A tyrosine on a helix, a few residues ahead of a leucine-bearing loop, is the landmark of this site, which also takes in helical leucines and several arginines. The target is a PadR N-terminal domain-containing transcription regulator from Streptosporangiaceae.

Target sequence: MSLLTKPRTLAGITGTRPMRRVLLALLTDATNLSGLILSQLAGISPARVYICLDQLELEGWITGTWQNAPYPRRRFYQLTPAGWSNAYELLGLDRSEARRG

The binder is a three-helix minibinder of 74 residues.

Starting sequence: NPSSLGNWTPEEIDAKVQQFKRALEDLRRKAASGDPRGAARAFGRIQNVLAQVRSEMPPEAKRRFLRDVLKLAQ

Predicted starting complex, target first:
Amino acid sequence: MSLLTKPRTLAGITGTRPMRRVLLALLTDATNLSGLILSQLAGISPARVYICLDQLELEGWITGTWQNAPYPRRRFYQLTPAGWSNAYELLGLDRSEARRG
Amino acid sequence: NPSSLGNWTPEEIDAKVQQFKRALEDLRRKAASGDPRGAARAFGRIQNVLAQVRSEMPPEAKRRFLRDVLKLAQ
């Protein structure tokens, strides 16, 4: 068993530990969560969360929308259809893991 | 606040966390043993748990579910 196995990369996103934690949070519908609250729930720094979200948005896995409210506004994130499939696969939560096995 | 959990109790949230845990452990076991039918069933259970969390839990219940699931993923 090798501990030197590289993290998986799928559709431009590498599944580092922080990224996997952010993706799992998004699968539970984080549309009402700010990046700061996500940081608290995922147990990673706010700076790390925002880096992950920027990367996911750049690669089309999520979209961000602004809260329809007076300033200051929170940005809410949602998985795109591709993001849903990719998140399950990257996290090893779909049936494709058994086909490789 | 119990009212912030809507129709969910802490016990029901924990039961969903355990359903997720068991399905994930089963998926990993079936993947390790090369059982694609078993893995497909475990994946279906994962999808069902997360769909119920998405559609039925108010935000505070979702936060509790996620907090506990992330402890399992560490």

All structures and outcomes here are model predictions, and experiments might show something different. Each mutant is made from, and compared with, the best design so far, called the template. Edited residues always belong to the binder.

## Position 35

If Asp35 changes to Met, the complex is predicted to form far less readily. This loop aspartate only grazes target Ala98, yet the mutant has no reliable pose. The contacts don't explain the loss.

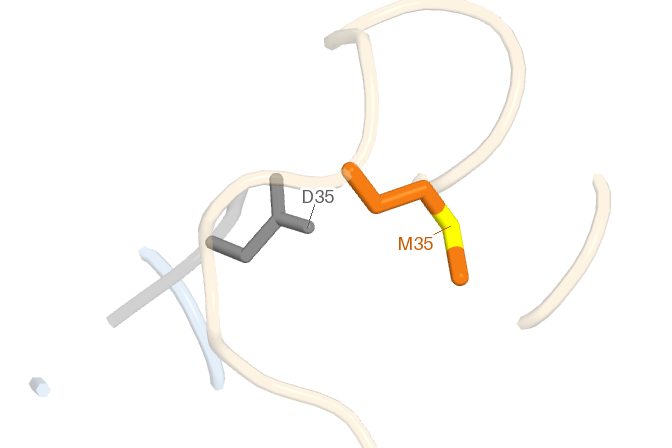
Asp35 to Met, with no target residue close enough to draw; close-ups show old side chains gray, new ones orange and target residues blue. These views use one predicted model apiece and draw its polar contacts as dashes; the text goes by what most predictions agree on, which may be fewer bonds.

## Position 70

One would expect the Leu70 to Ala mutant to bind about as tightly as the template. On helix 3, leucine meets target Arg21, Leu24 and Ala42, while alanine keeps only Arg21. The bulk seems dispensable, but the template stands.

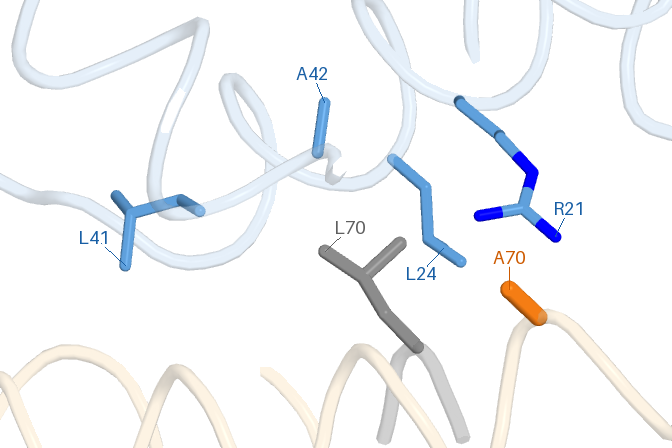
Leu70 to Ala, with target Arg21, Leu24, Leu41 and Ala42.

## Position 54

Introduced into this binder, Arg54 to His impairs predicted binding. The helix 2 arginine lies against target Thr28 and Trp84. Histidine probably lacks the reach to replace it, and the mutant's placement is uncertain.

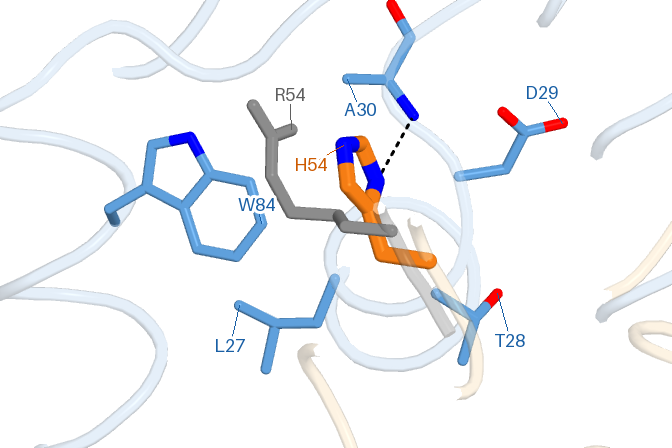
Arg54 to His, near target Thr28 and Trp84.

## Position 66

Leu66 to Phe makes for a far worse binder in the model. From helix 3, leucine nestles among target Leu24, Ala25 and Leu41. No convincing pose emerges with phenylalanine, whose rigid ring may be too large for that space.

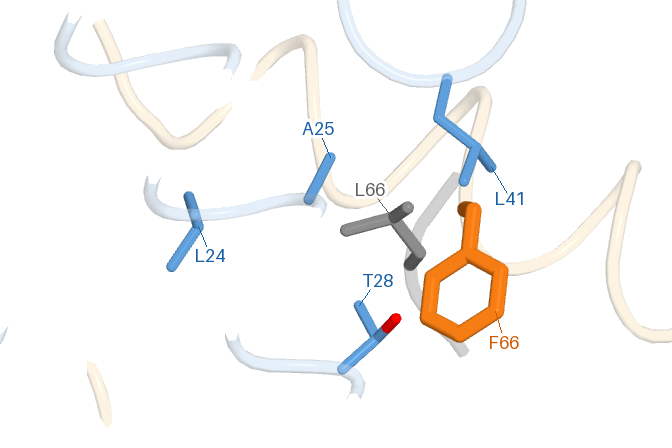
Leu66 to Phe, with target Leu24, Ala25, Thr28 and Leu41.

## Positions 27 and 62

Change Leu27 to Phe and Lys62 to Met, and the predicted hold is far looser. Binder Leu27, on helix 1, touches target Leu93, while Lys62, on helix 3, forms a salt bridge with target Asp29. The mutant cannot be placed reliably; crowding, the lost charge or both could be responsible.

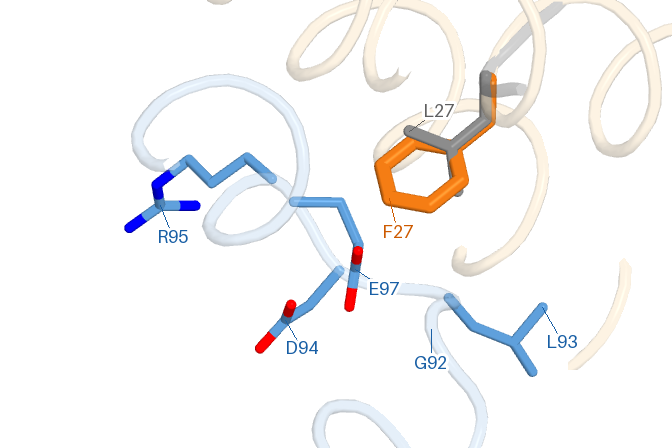
Leu27 to Phe, beside target Leu93, Asp94 and Glu97.

## Position 73

If Ala73 changes to Val, the modelled complex forms far more readily. Alanine makes no steady contact from helix 3, whereas valine reaches target Leu24, which binder Val69 now releases. The two extra methyl groups plausibly cover this hydrophobic patch better. This mutant becomes the template.

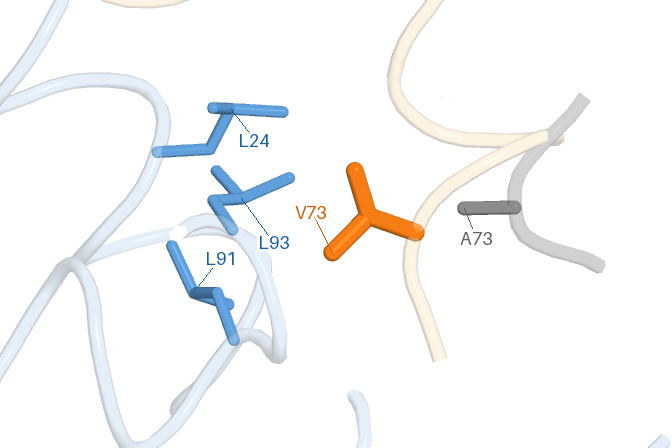
Ala73 to Val, with target Leu24, Leu91 and Leu93.

## Position 47

Gln47 to Val is expected to bind far more weakly than the new template. The helix 2 glutamine rests on target Tyr88. Valine is shorter and less suited to a helix, either of which might explain why no dependable pose appears.

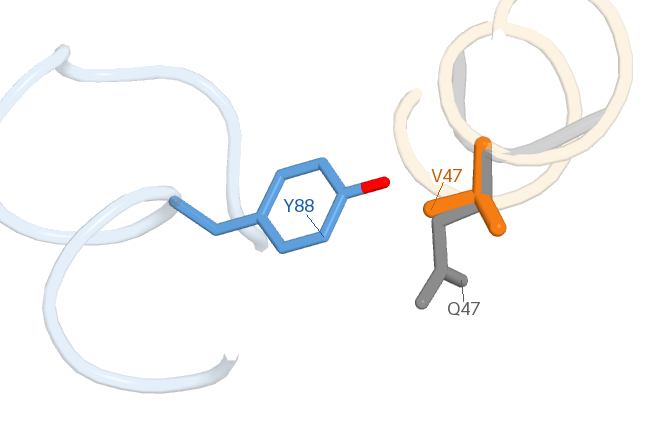
Gln47 to Val, beside target Tyr88.

## Positions 33 and 70

Introduced together, Ser33 to Ala and Leu70 to Gly improve predicted binding. Position 33, on helix 1, has no steady contact either way, and glycine only brushes target Arg21 and Leu24, where leucine packed.

Elsewhere, binder Val69 regains target Leu24, and hydrogen bonds join binder Lys62 to the target's Thr28 backbone and the binder's Val73 backbone to target Arg20, though some packing on target Asp29 and Arg95 goes. Helix 3 may settle differently, but neither edit can take sole credit. Both enter the template.

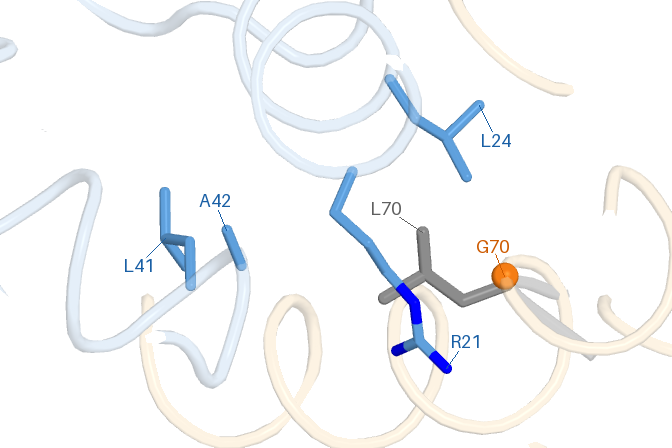
Leu70 to Gly, near target Arg21 and Leu24.

## Position 69

Val69 to Ala makes for a better predicted binder. Valine presses against target Leu24, which alanine merely skims. Alanine's stronger helical preference, or an easier fit for helix 3, may outweigh the lost contact. The edit is carried forward.

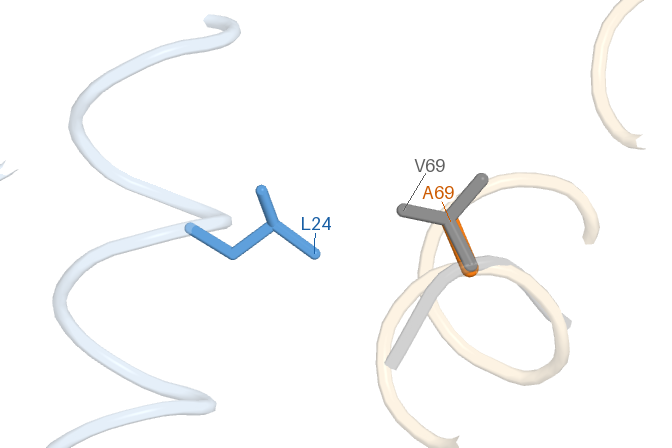
Val69 to Ala, beside target Leu24.

## Position 31

Change Ala31 to Glu, and the computed hold is about the same. The helix 1 alanine touches target Glu97 and Ala98; glutamate instead lies along target Arg95 and hydrogen-bonds to Ser96. The exchange appears to break even and is not kept.

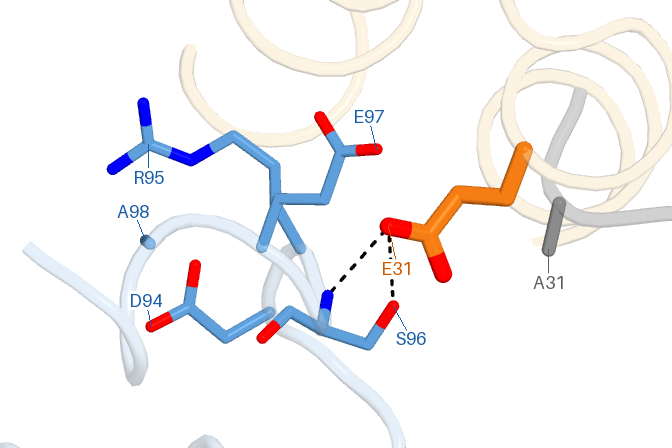
Ala31 to Glu, with target Asp94 through Ala98.

## Position 74

If Gln74 changes to Asp, the complex is predicted to form about as readily. This terminal residue trades a hydrogen bond to target Arg21 for salt bridges with Arg17 and Arg21. Competition from water may limit their worth. The template keeps glutamine.

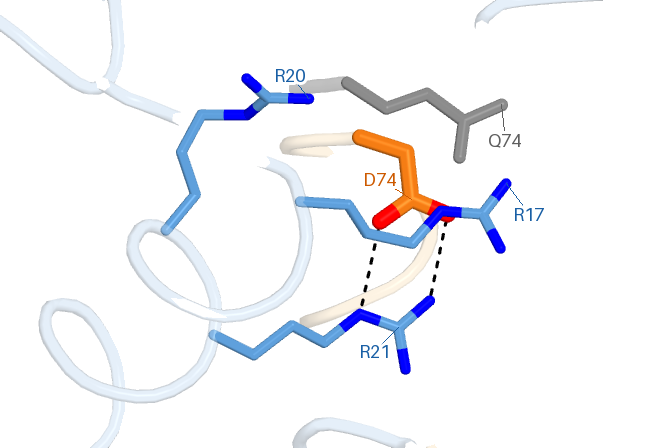
Gln74 to Asp, with target Arg17, Arg20 and Arg21.

## Positions 53 and 73

With Val53 to Leu and Val73 to Trp, one would expect far weaker binding. Val53, on helix 2, contacts target Thr28, and Val73 now sits against target Leu91. Either enlargement could overfill the interface, and the mutant offers no trustworthy pose to tell them apart.

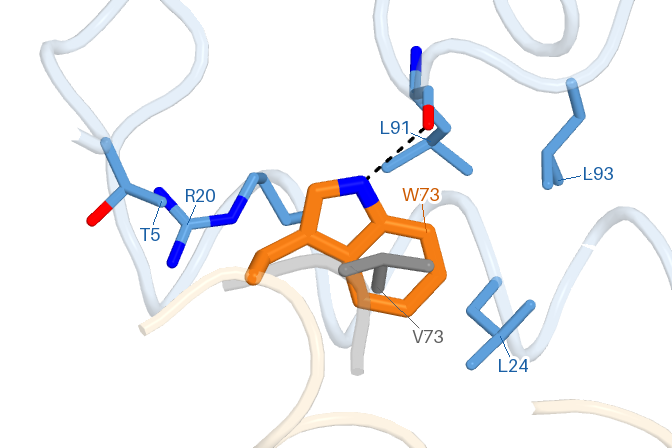
Val73 to Trp, near target Arg20, Leu24, Leu91 and Leu93.

## Position 43

In this binder, Phe43 to Lys severely impairs modelled binding. From helix 2, the ring spans target Tyr88, Leu93, Asp94 and Arg95. Lysine retains only Asp94, and their salt bridge apparently cannot replace that broad packing. Helix 1 also loses touch with target Glu97 and Ala98.

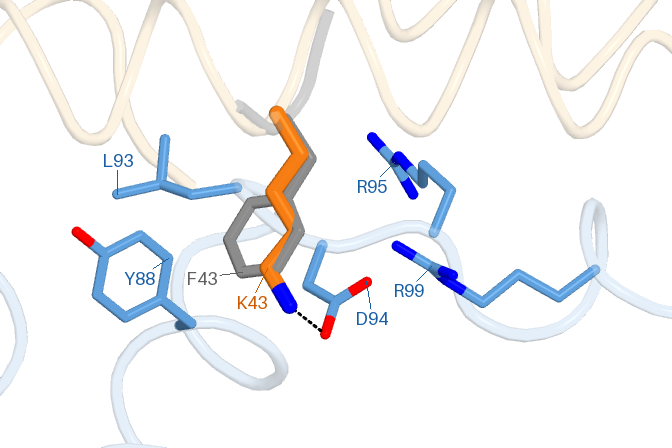
Phe43 to Lys, near target Tyr88, Leu93, Asp94 and Arg95.

## Position 5

Leu5 to Asn makes for an essentially unchanged binder in the prediction. Neither side chain steadily contacts the target from this loop, so the result is unsurprising. The template stays.

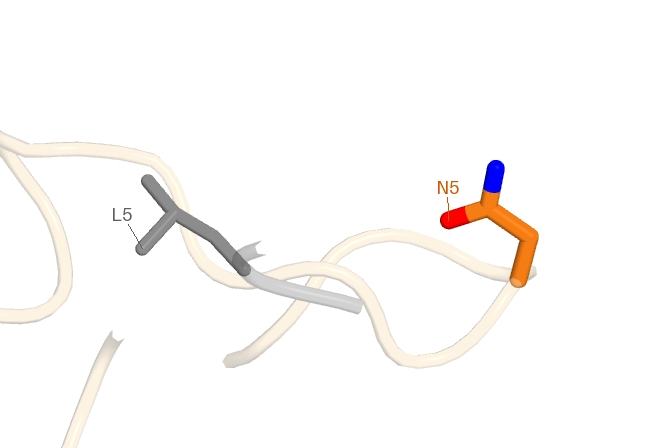
Leu5 to Asn, with no target residue close enough to draw.

## Position 20

Change Phe20 to Gln, and the predicted hold loosens greatly. The helix 1 phenylalanine leans on target Leu93, while glutamine finds no lasting partner there. That leucine probably needs nonpolar cover.

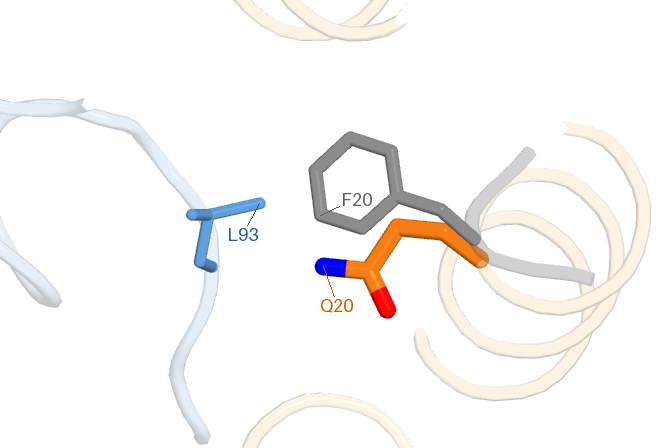
Phe20 to Gln, beside target Leu93.

## Position 66 again

If Leu66 changes to Lys, the modelled complex forms far less readily. Leucine fits among target Leu24, Ala25, Thr28 and Leu41, where lysine would presumably bury an unpaired charge. As with phenylalanine, the pose is uncertain, suggesting that both shape and hydrophobicity matter.

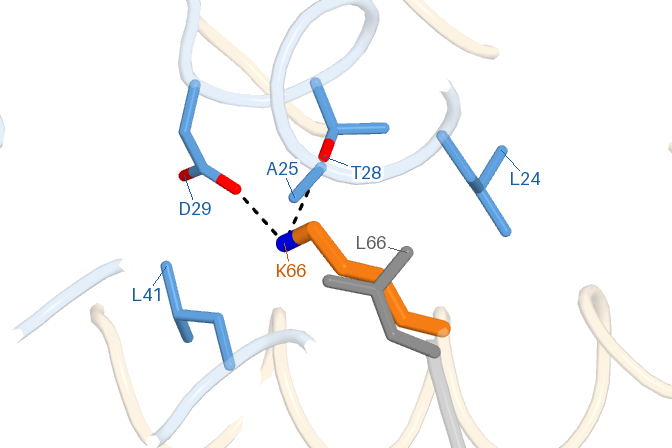
Leu66 to Lys, near target Leu24, Ala25, Thr28 and Leu41.

## Positions 59 and 71

With Pro59 to Val and Lys71 to Asp, both on helix 3, one would expect much the same binding. Proline brushes target Leu41, and valine brushes both it and Gln40. Aspartate turns a glancing contact with target Arg21 into a salt bridge, but the pair brings no evident gain and is not kept.

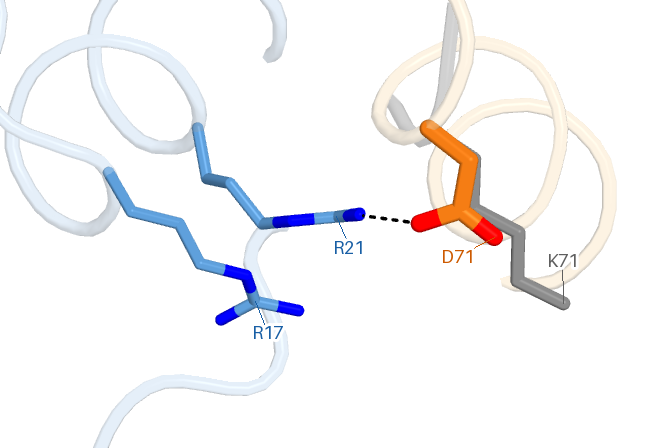
Lys71 to Asp, with target Arg17 and Arg21.

## Positions 52 and 70

Introduced together, Gln52 to Arg and Gly70 to Arg sharply impair predicted binding. Position 52, on helix 2, makes no steady contact before or after. Glycine skims target Arg21 and Leu24, but Arg70 meets target Tyr88 in a shifted pose, and binder Leu66 loses target Thr28. A bulky cation near target Arg21 is a plausible cause, though the edits are not tested separately.

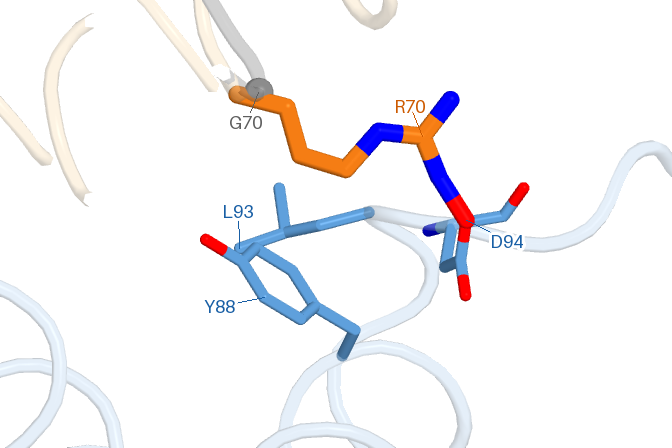
Gly70 to Arg, with target Tyr88, Leu93 and Asp94.

## What the target wants

The best design carries Ser33 to Ala, Val69 to Ala, Leu70 to Gly and Ala73 to Val, and is predicted to bind far better than the start.

Final sequence: NPSSLGNWTPEEIDAKVQQFKRALEDLRRKAAAGDPRGAARAFGRIQNVLAQVRSEMPPEAKRRFLRDAGKLVQ

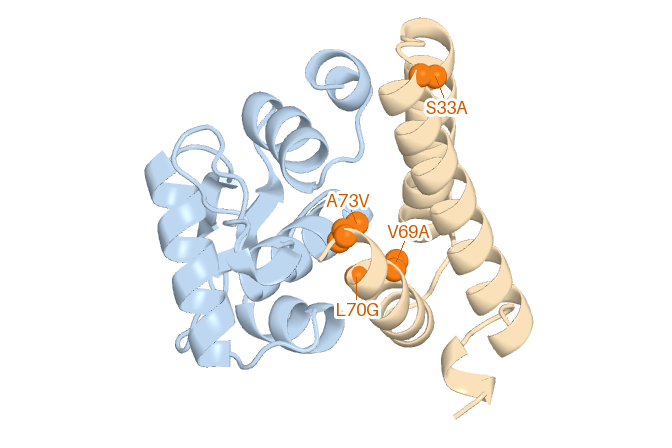
The final complex, target pale blue and binder pale orange, with side chains that differ from the start as orange spheres.

The predictions favor hydrophobic cover over two patches. Around target Tyr88 and Leu93, they favor aromatic rings at binder positions 20 and 43, supported by Leu27 and the long side chain of Gln47. Around target Leu24, Leu41 and Leu91, they favor leucine at binder position 66 and valine at 73, with small residues at 69 and probably 70. Near target Thr28 and Asp29, long basic side chains suit binder position 54 and, less certainly, 62.

They disfavor polar or charged replacements for the hydrophobic anchors, and large rings on the contact face of helix 3. Binder Asp35 is best left alone despite its scant contact, and extra hydrogen bonds or salt bridges at the rim bring no clear predicted benefit.